# Side-chain swaps in a minibinder against an Archangiaceae acetyltransferase

The target is a GNAT family acetyltransferase from Archangiaceae.

Target sequence: MFPVENGQVKRLGADDAPALQSLLERCRDFLELTHEAPRPDEAEHFLANLPEGKTLEDKFVLGLYADGTSELAGVIDIVRHWPVRDEWIIGTFLLDPTHRNAGLGAHVHRQLEGWVRNQGATGLRLVVQQQNPGALRFWQRQGYTITGQTHQRTRTRENVIHLLHKPLGA

Starting binder sequence: NRYIRAAKWRRPGGVNLFVLVYDRKTGAALTDRVFQFDRDLSDIEVTLIDDDRSLLVRYRDVETGEYGSERARLEIPD

A model of the two together, with the target as the first chain:
Amino acid sequence: MFPVENGQVKRLGADDAPALQSLLERCRDFLELTHEAPRPDEAEHFLANLPEGKTLEDKFVLGLYADGTSELAGVIDIVRHWPVRDEWIIGTFLLDPTHRNAGLGAHVHRQLEGWVRNQGATGLRLVVQQQNPGALRFWQRQGYTITGQTHQRTRTRENVIHLLHKPLGA
Amino acid sequence: NRYIRAAKWRRPGGVNLFVLVYDRKTGAALTDRVFQFDRDLSDIEVTLIDDDRSLLVRYRDVETGEYGSERARLEIPD
């Protein structure tokens, strides 16, 4: 789909589920912030999961492959024209801990941003939970701002969920 | 003079419900919110309450059949 420094980003399909499942298992500590370790069929659901009203044509599951390896180093789940036309939403942006280095996430995001802008995107959106302040700082450094907060009460806790947005210029 | 669009997106272990609030006269998007649930939902109904200062989400839990609700304060930037 697009190059990155020392690697490339390619669109994943159903045949890539085993590789994606392996990546999700290696990223277990990060996923604990979402309350559960990956289930055995997590990759299949990840690849098929869609917002209402969208189809697989609008969904891009993008695998990052580092040079010299066939192992996934990261994954991005992104959907176009949602929740509004010409805006794109990132559902997941995840890098394997063993491939993380200073600036890799920012570099990959910068390349993704160029690629979606070339597709006509006018903005990017994503969601960050309060218990993940590291992610919040990362996205704010990429130029995202908080545009909404939802305070939900459950029987056992309060959840604060941040909705972030980055406008993309012409 | 406002209206609501809601869109459900399933996630591992549940759903995200995105809610957009529009100005009815101009069609402009005023604000948006996201609710997170640890289970799949059906029969979702979203309304404005408290003199348009809050959202009320009513729903049916798909697995148990039980009905529930959630509220969120709505702060619309000028």
């Amino acid at each position: 789909m697009f190059p990155v420094e020392n690697g490339q980003v390619k669109r994943l399909g159903a045949d890539d589920a085993p590789a994606l499942q392996s990546l999700l298992e290696r990223c277990r500590d990060f996923l604990e912030l979402t309350h559960e370790a990956p289930r055995p069929d997590e990759a299949e659901h990840f690849l098929a999961n869609l917002p209402e009203g969208k189809t697989l044509e609008d969904k891009f599951v993008l695998g990052l492959y580092a040079d010299g390896t066939s192992e996934l180093a990261g994954v991005i789940d992104i959907v176009r024209h949602w929740p509004v036309r010409d805006e794109w939403i990132i559902g997941t942006f995840l890098l394997d801990p063993t491939h993380r280095n200073a600036g890799l996430g920012a570099h990959v995001h910068r390349q993704l941003e160029g690629w979606v802008r070339n597709q006509g995107a006018t903005g990017l959106r994503l969601v960050v939970q309060q218990q993940n302040p590291g992610a919040l700082r990362f996205w704010q450094r990429q130029g995202y701002t908080i545009t909404g907060q939802t305070h939900q009460r459950t029987r056992t806790r309060e959840n604060v969920i941040h909705l972030l947005h980055k406008p993309l210029g012409a | 003079n406002r209206y609501i669009r809601a869109a459900k997106w399933r996630r591992p272990g549940g759903v995200n419900l995105f809610v957009l609030v529009y100005d009815r006269k101009t069609g402009a998007a005023l604000t948006d919110r996201v609710f997170q649930f640890d289970r799949d939902l059906s029969d979702i109904e979203v309304t404005l309450i408290d003199d348009d200062r809050s959202l009320l989400v009513r729903y049916r839990d798909v697995e148990t059949g039980e009905y529930g609700s959630e509220r969120a304060r709505l702060e619309i930037p000028d």

All structures and binding outcomes here are computational predictions, and none has been measured.

## Trial 1: p.Val34Ile

Val34, in binder strand 3, rests against target Val127 and Ile161 and hydrogen-bonds through its backbone to Thr150. The swap to isoleucine is strongly disfavored by the calculation, so the starting design remains the template, the best design so far. No reliable pose emerges. The extra methyl group may be hard to accommodate in this particular docking arrangement.

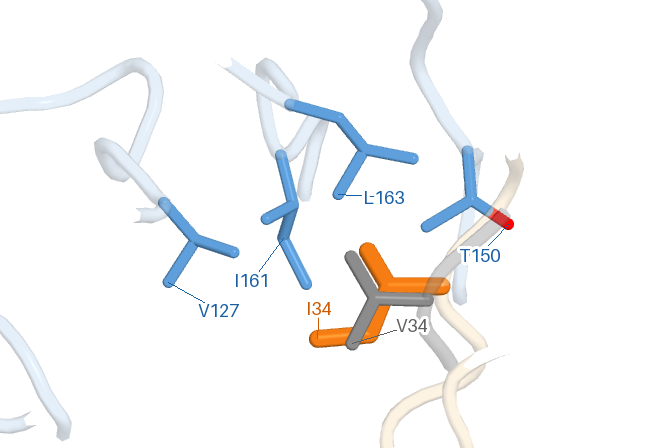
Binder p.Val34Ile, with the old side chain gray, the new one orange, and target Val127, Thr150, Ile161 and Leu163 blue. These views use one predicted model apiece and draw its polar contacts as dashes; the discussion ignores those that don't recur across predictions.

## Trial 2: p.Gln36Pro/p.Glu70Val

Binder Gln36, in strand 3, touches target Gln129 and Ile161 and hydrogen-bonds to Gln129 and, through its backbone, Gln152. Glu70, in binder strand 6, grazes target Gln152 and Arg153. Predicted affinity decreases sharply, and both swaps are dropped. The binder cannot be placed with confidence. Proline plausibly distorts the strand, but this trial does not separate the swaps.

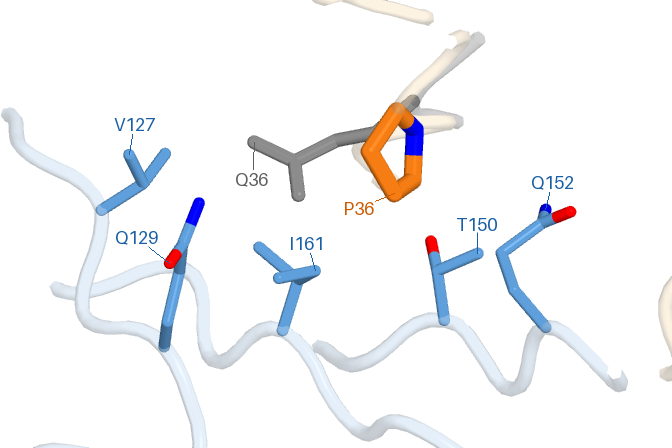
Binder p.Gln36Pro with target Val127, Gln129, Thr150, Gln152 and Ile161.

## Trial 3: p.Glu75Asp

Glu75 sits in a binder loop without lasting target contact. Predicted affinity is essentially unchanged, and the template stays. Aspartate likewise has no steady partner, which probably explains the tolerance, although binder Trp9 loses contact with target Trp82.

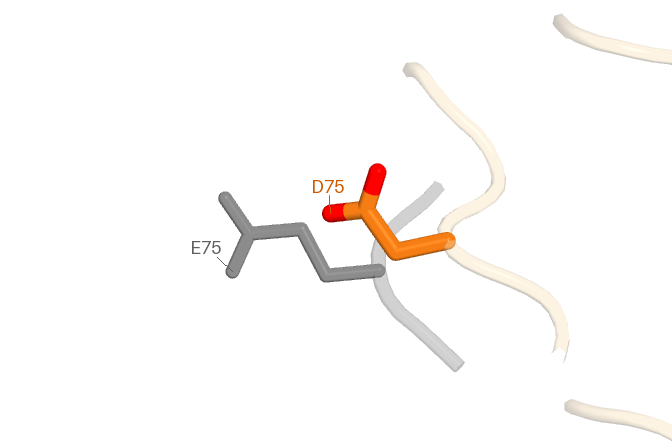
Binder p.Glu75Asp, with no target residue close enough to draw.

## Trial 4: p.Trp9Met

Trp9, in binder strand 1, covers target Leu50, Pro51, Val79, Trp82, Ile89 and Gly91. The variant is predicted to bind about as well as the template and is not kept. Methionine retains Val79, Ile89 and Gly91, while binder Ala7 picks up target Pro51 and binder Arg10 reaches target His45 and Asn49. A flexible hydrophobic chain, helped by its neighbors, apparently suffices.

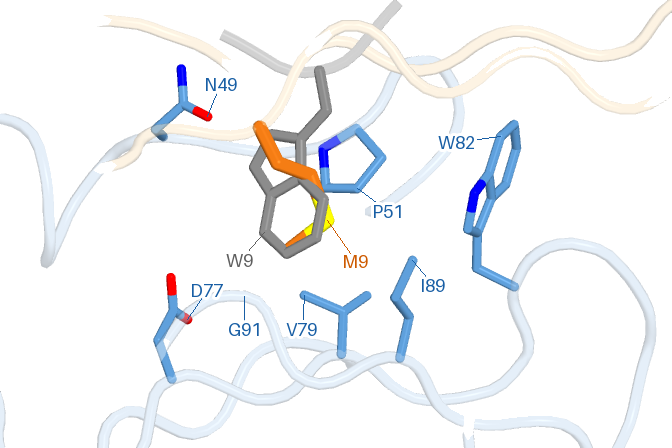
Binder p.Trp9Met with target Asn49, Pro51, Asp77, Val79, Trp82, Ile89 and Gly91.

## Trial 5: p.Lys8Ile

Binder Lys8, in strand 1, lies against target Glu52, and their backbones share a hydrogen bond. Predicted affinity increases, and Ile8 enters the template.

Isoleucine preserves both interactions. Binder Arg10 trades its backbone bond to target Asn49 for a salt bridge with Glu52. Binder Trp9 gains a hydrogen bond to Asn49 but leaves target Ile89, binder Ala7 reaches target Pro83, and binder Gln36 stops packing against target Gln129. Beta-branched residues suit strands, so isoleucine may steady this segment.

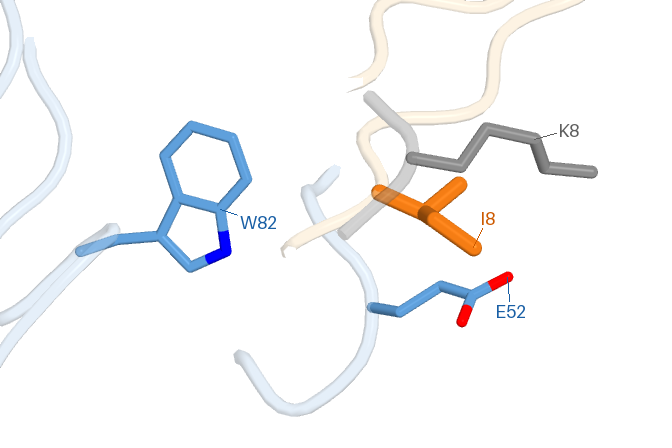
Binder p.Lys8Ile with target Glu52 and Trp82.

## Trial 6: p.Arg10Leu/p.Arg33Gln

Arg10, in binder strand 1, forms the salt bridge with target Glu52, while Arg33, in strand 3, hydrogen-bonds to the backbone of target Gln149. The variant is predicted to bind far worse and is discarded. There is no trustworthy pose to inspect. Losing the salt bridge is a plausible cause, though either swap could contribute.

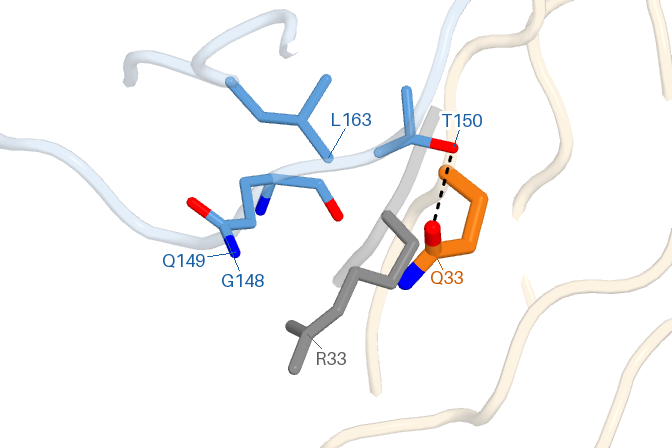
Binder p.Arg33Gln with target Gly148, Gln149, Thr150 and Leu163.

## Trial 7: p.Val34Ile/p.Glu75Asp

Binder Val34 still contacts target Val127, Thr150 and Ile161, and binder Glu75 still has no steady partner. Together, the swaps are favored by the calculation, and both are carried forward.

The pose shifts. Ile34 pairs its backbone with target Gln149 and His151, as neighboring strands do in a sheet, and nestles against Thr150, Ile161, His162 and Leu163. Binder Asp32 also pairs with Gln149, and binder Arg5 and Tyr22 reach target Val84. Binder Trp9, Pro12 and Phe18 lose target Val79, His45 and Ile89, respectively.

Better strand pairing probably underlies the gain. Neither swap helps alone on the starting design, so the result may depend on Ile8, on the combination, or on both.

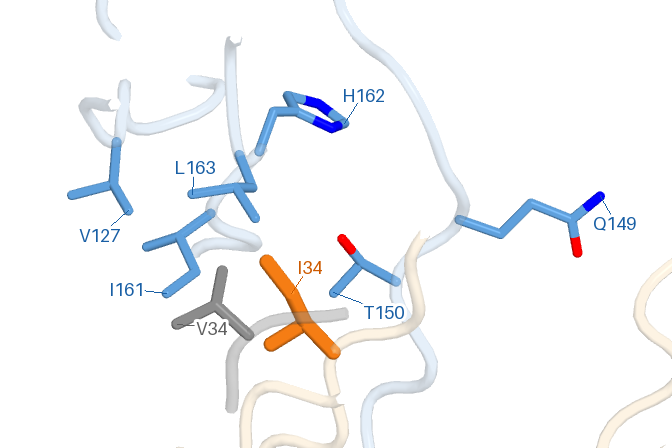
Binder p.Val34Ile with target Val127, Gln149, Thr150, Ile161, His162 and Leu163.

## Trial 8: p.Arg33Val

In the shifted pose, binder Arg33 leans on target Gln149 and His151. Predicted affinity is higher with valine, which joins the template. Val33 touches only Gln149, the backbone of binder Arg73 gains a hydrogen bond to that residue, and binder Tyr22 leaves target Val84. Valine's preference for strands may stabilize the paired segment.

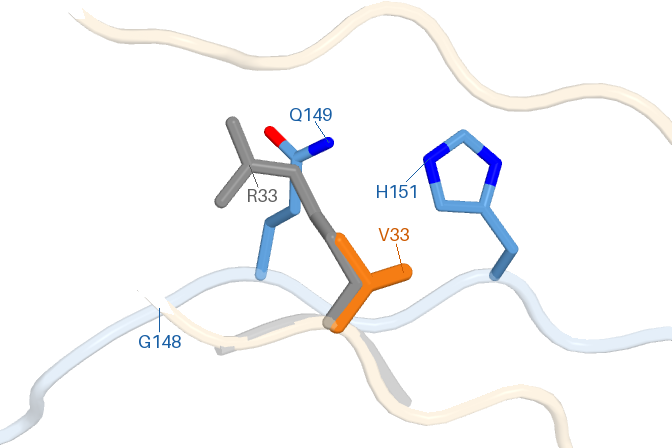
Binder p.Arg33Val with target Gly148, Gln149 and His151.

## Trial 9: p.Arg73Met

Arg73, in binder strand 6, bonds to target Gln149 through its backbone. The calculation shows no clear preference, so arginine stays. Methionine keeps the bond, and binder Val33 adds contact with target His151. The side chain probably matters little because the main chain makes the interaction.

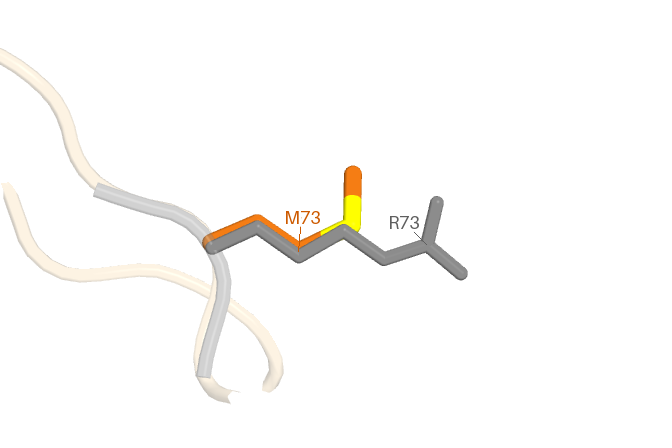
Binder p.Arg73Met, with no target residue near enough to be shown.

## Trial 10: p.Arg71Gly

Binder Arg71, also in strand 6, only brushes target His151. Predicted affinity holds roughly level, leaving the template unchanged. Glycine is similarly marginal to His151, suggesting that the arginine side chain contributes little to the interface.

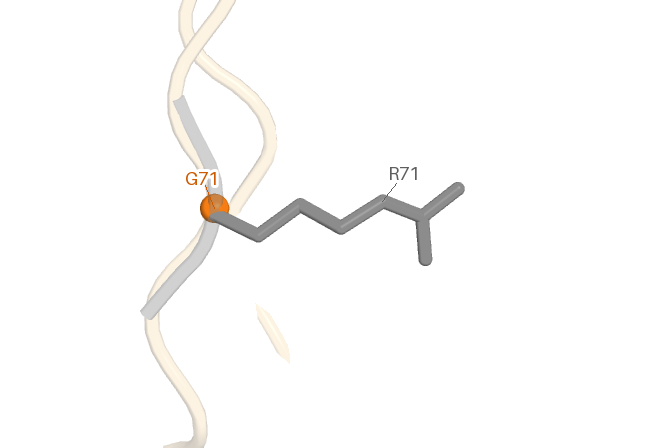
Binder p.Arg71Gly, with no target residue within drawing range.

## Trial 11: p.Ala7Leu

Ala7, in binder strand 1, tucks against target Trp82 and Pro83. Predicted affinity is lower with leucine, and alanine is retained. Leu7 touches Pro51 and Trp82 instead. Binder Trp9 loses target Asn49 and Trp82 while regaining Val79, so the larger side chain may be displacing its neighbor.

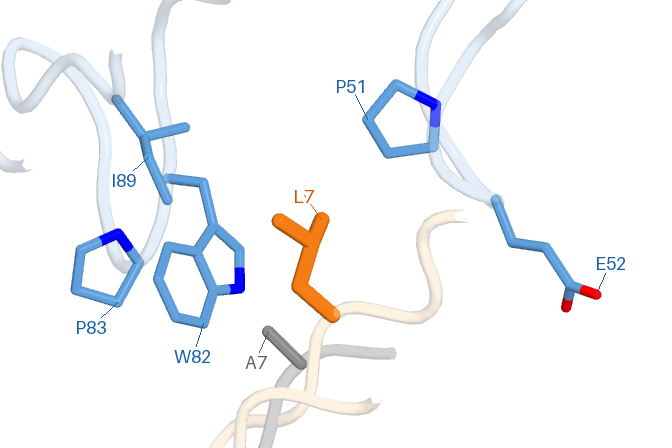
Binder p.Ala7Leu with target Pro51, Glu52, Trp82, Pro83 and Ile89.

## Trial 12: p.Phe18His/p.Phe35Ser

Phe18, in binder strand 2, meets target Trp82, Val127 and Leu163, and Phe35, in strand 3, lies against target His151. The calculation strongly disfavors the pair, and neither is kept.

His18 contacts Trp82 and Pro83, while Ser35 scarcely reaches His151 and Arg153. Binder Asp32 loses its backbone pairing with target Thr147 and forms a salt bridge with Arg125. The polar replacements probably sacrifice hydrophobic packing, though their separate costs are unknown.

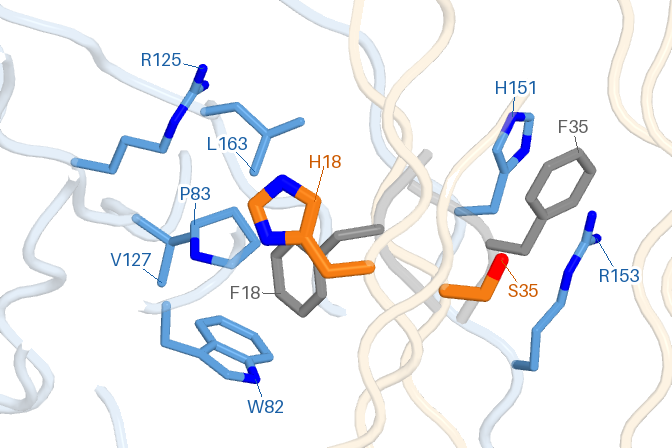
Binder p.Phe18His/p.Phe35Ser with target Trp82, Pro83, Arg125, Val127, His151, Arg153 and Leu163.

## Trial 13: p.Phe18Tyr

This swap adds a hydroxyl to the binder ring facing target Trp82, Val127 and Leu163. Predicted affinity hardly moves, and Phe18 stays. Tyrosine loses Val127 but holds Trp82 and Leu163, so a ring of similar size seems adequate.

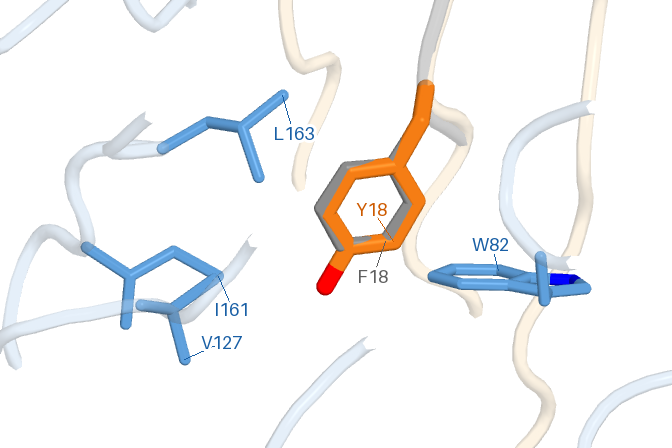
Binder p.Phe18Tyr with target Trp82, Val127, Ile161 and Leu163.

## Trial 14: p.Gln36Pro

Binder Gln36 now pairs its backbone with target His151 and Arg153, hydrogen-bonds to the backbones of Asn159 and Ile161, and touches Thr150, Gln152 and Ile161. With proline the design is predicted to bind much worse, and the template stands.

Only the Thr150 contact survives, and binder Thr31 and Asp32 lose hydrogen bonds to the backbone of target Thr147. Proline lacks both a backbone NH and glutamine's side-chain amide, which likely loosens the pairing along the strand.

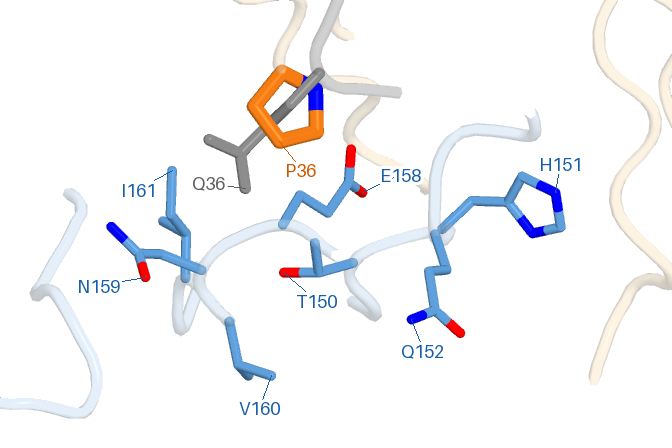
Binder p.Gln36Pro with target Thr150, His151, Gln152, Glu158, Asn159, Val160 and Ile161.

## Trial 15: p.Ala7Lys/p.Arg39Tyr

Binder Ala7 sits against target Trp82 and Pro83, while Arg39, in a binder loop, skims target Arg153. Predicted affinity decreases steeply, so both swaps are set aside.

Lys7 keeps alanine's partners, and Tyr39 meets target Arg155. Binder Arg5, Trp9 and Phe18 lose packing with target Val84, Asn49 and Val127, respectively, though other contacts form. Crowding at position 7 would fit the leucine result, but an effect of tyrosine cannot be excluded.

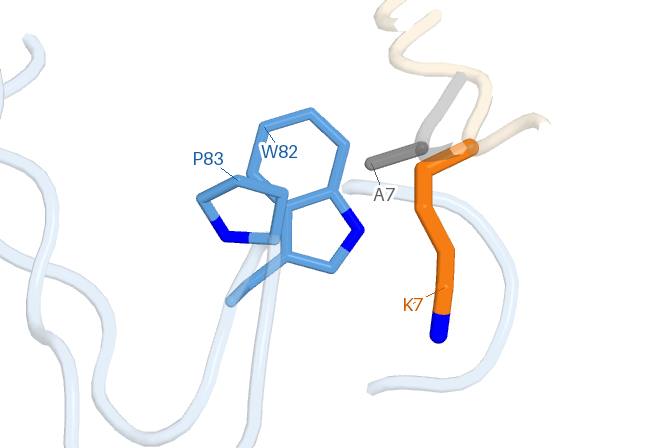
Binder p.Ala7Lys with target Trp82 and Pro83.

## Trial 16: p.Phe18Trp

A larger ring system replaces binder Phe18 against target Trp82, Val127 and Leu163. Predicted affinity is far lower, and phenylalanine remains. Trp18 keeps those partners and adds Ile89 and Arg125. However, binder Asp32 loses its pairing with target Thr147, binder Ile34 leaves target His162, and binder Arg39 approaches the like-charged target Arg155. The bulk may lever strand 3 out of position.

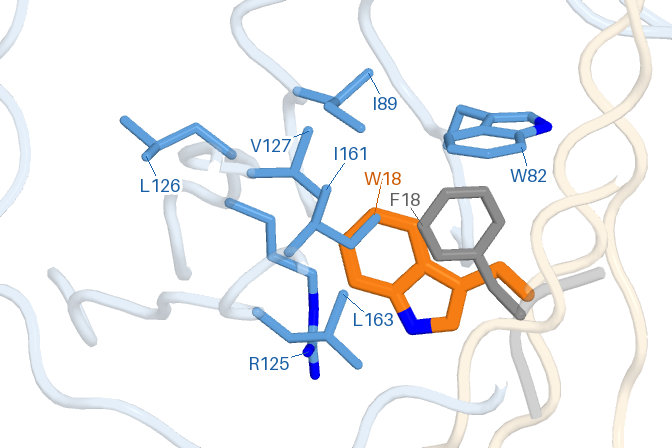
Binder p.Phe18Trp with target Trp82, Ile89, Arg125, Leu126, Val127, Ile161 and Leu163.

## Trial 17: p.Ile34Trp

Binder Ile34 pairs with target Gln149 and His151 and fits against Thr150, Ile161, His162 and Leu163. Tryptophan is heavily disfavored by the calculation and is not adopted. It keeps the backbone bonds, Ile161 and Leu163, but exchanges Thr150 and His162 for Trp82 and Val127. Binder Phe18 loses Val127, and binder Thr31 and Asp32 lose bonds to the backbone of target Thr147, suggesting an overfilled site.

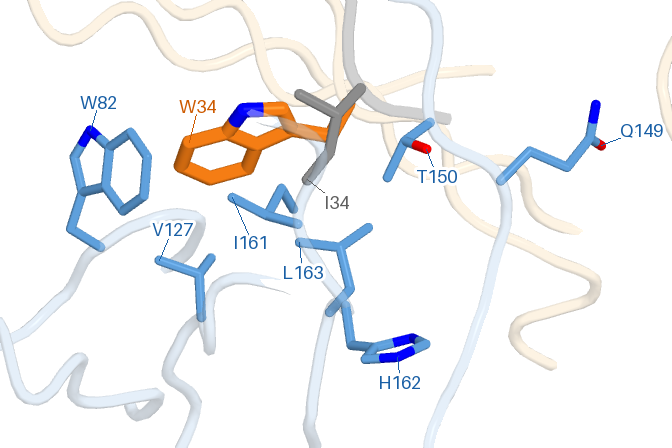
Binder p.Ile34Trp with target Trp82, Val127, Gln149, Thr150, Ile161, His162 and Leu163.

## Trial 18: p.Asp38Thr

Asp38, in the binder loop after strand 3, touches target Thr154 and hydrogen-bonds to the backbone of Arg155. Predicted binding is comparable, and the template is unchanged. Threonine contacts target Glu158 instead, and binder Gln36 loses target Gln152. This loop seems able to change partners at little cost.

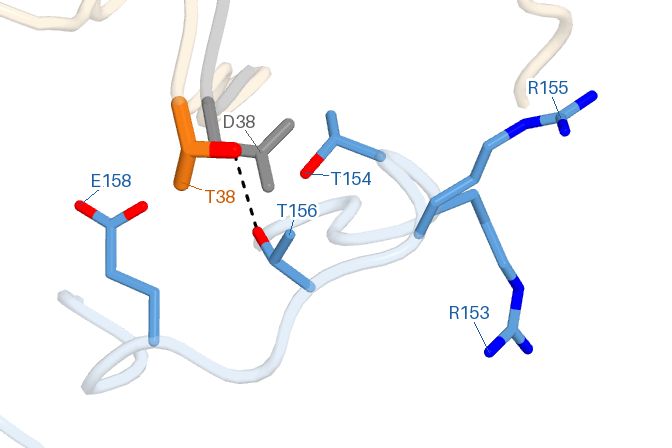
Binder p.Asp38Thr with target Arg153, Thr154, Arg155, Thr156 and Glu158.

## Final design: p.Lys8Ile/p.Arg33Val/p.Val34Ile/p.Glu75Asp

The best design overall is the template from trial 8, which is predicted to bind far better than the start and has a confidently modelled interface.

Final sequence: NRYIRAAIWRRPGGVNLFVLVYDRKTGAALTDVIFQFDRDLSDIEVTLIDDDRSLLVRYRDVETGEYGSERARLDIPD

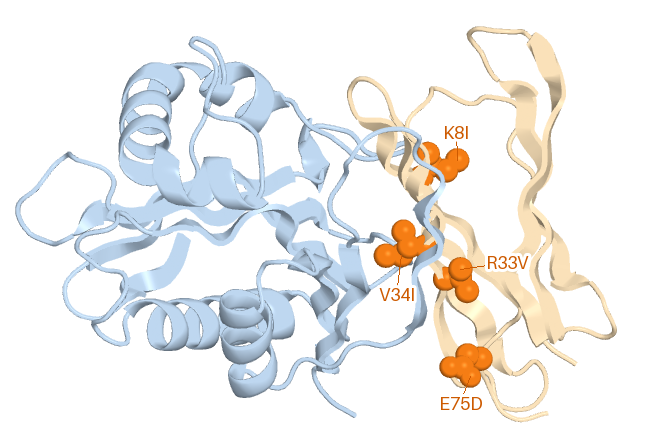
The final complex, with the target pale blue, the binder pale orange and side chains that differ from the start as orange spheres.

## What this target wants from a binder

The predictions favor a binder whose strand 3 pairs with the target backbone from Thr147 to Arg153, through binder Asp32, Ile34 and Gln36. They favor strand-forming side chains at binder positions 8 and 33, with glutamine retained at 36. Isoleucine at 34 is favored in the shifted pose, alongside Ile8 and Asp75, but not alone in the starting design.

Against the hydrophobic surface around target Trp82, Val127 and Leu163, fit appears to matter more than bulk. The calculation prefers alanine at binder position 7 and accepts phenylalanine or tyrosine at 18. Position 9 takes tryptophan or, at least in the starting design, methionine. Binder Arg10, facing target Glu52, and binder Phe35, facing target His151, seem worth keeping, although neither is tested alone. Binder positions 38, 71, 73 and 75 tolerate the swaps tried.

The predictions argue against proline at binder position 36, tryptophan at 18 or 34, larger residues at 7, and polar replacements at 18 and 35 together. Several of these variants gain a salt bridge between binder Asp32 and target Arg125 while losing backbone pairing at Thr147, so an added contact appears to be poor compensation for a disturbed strand.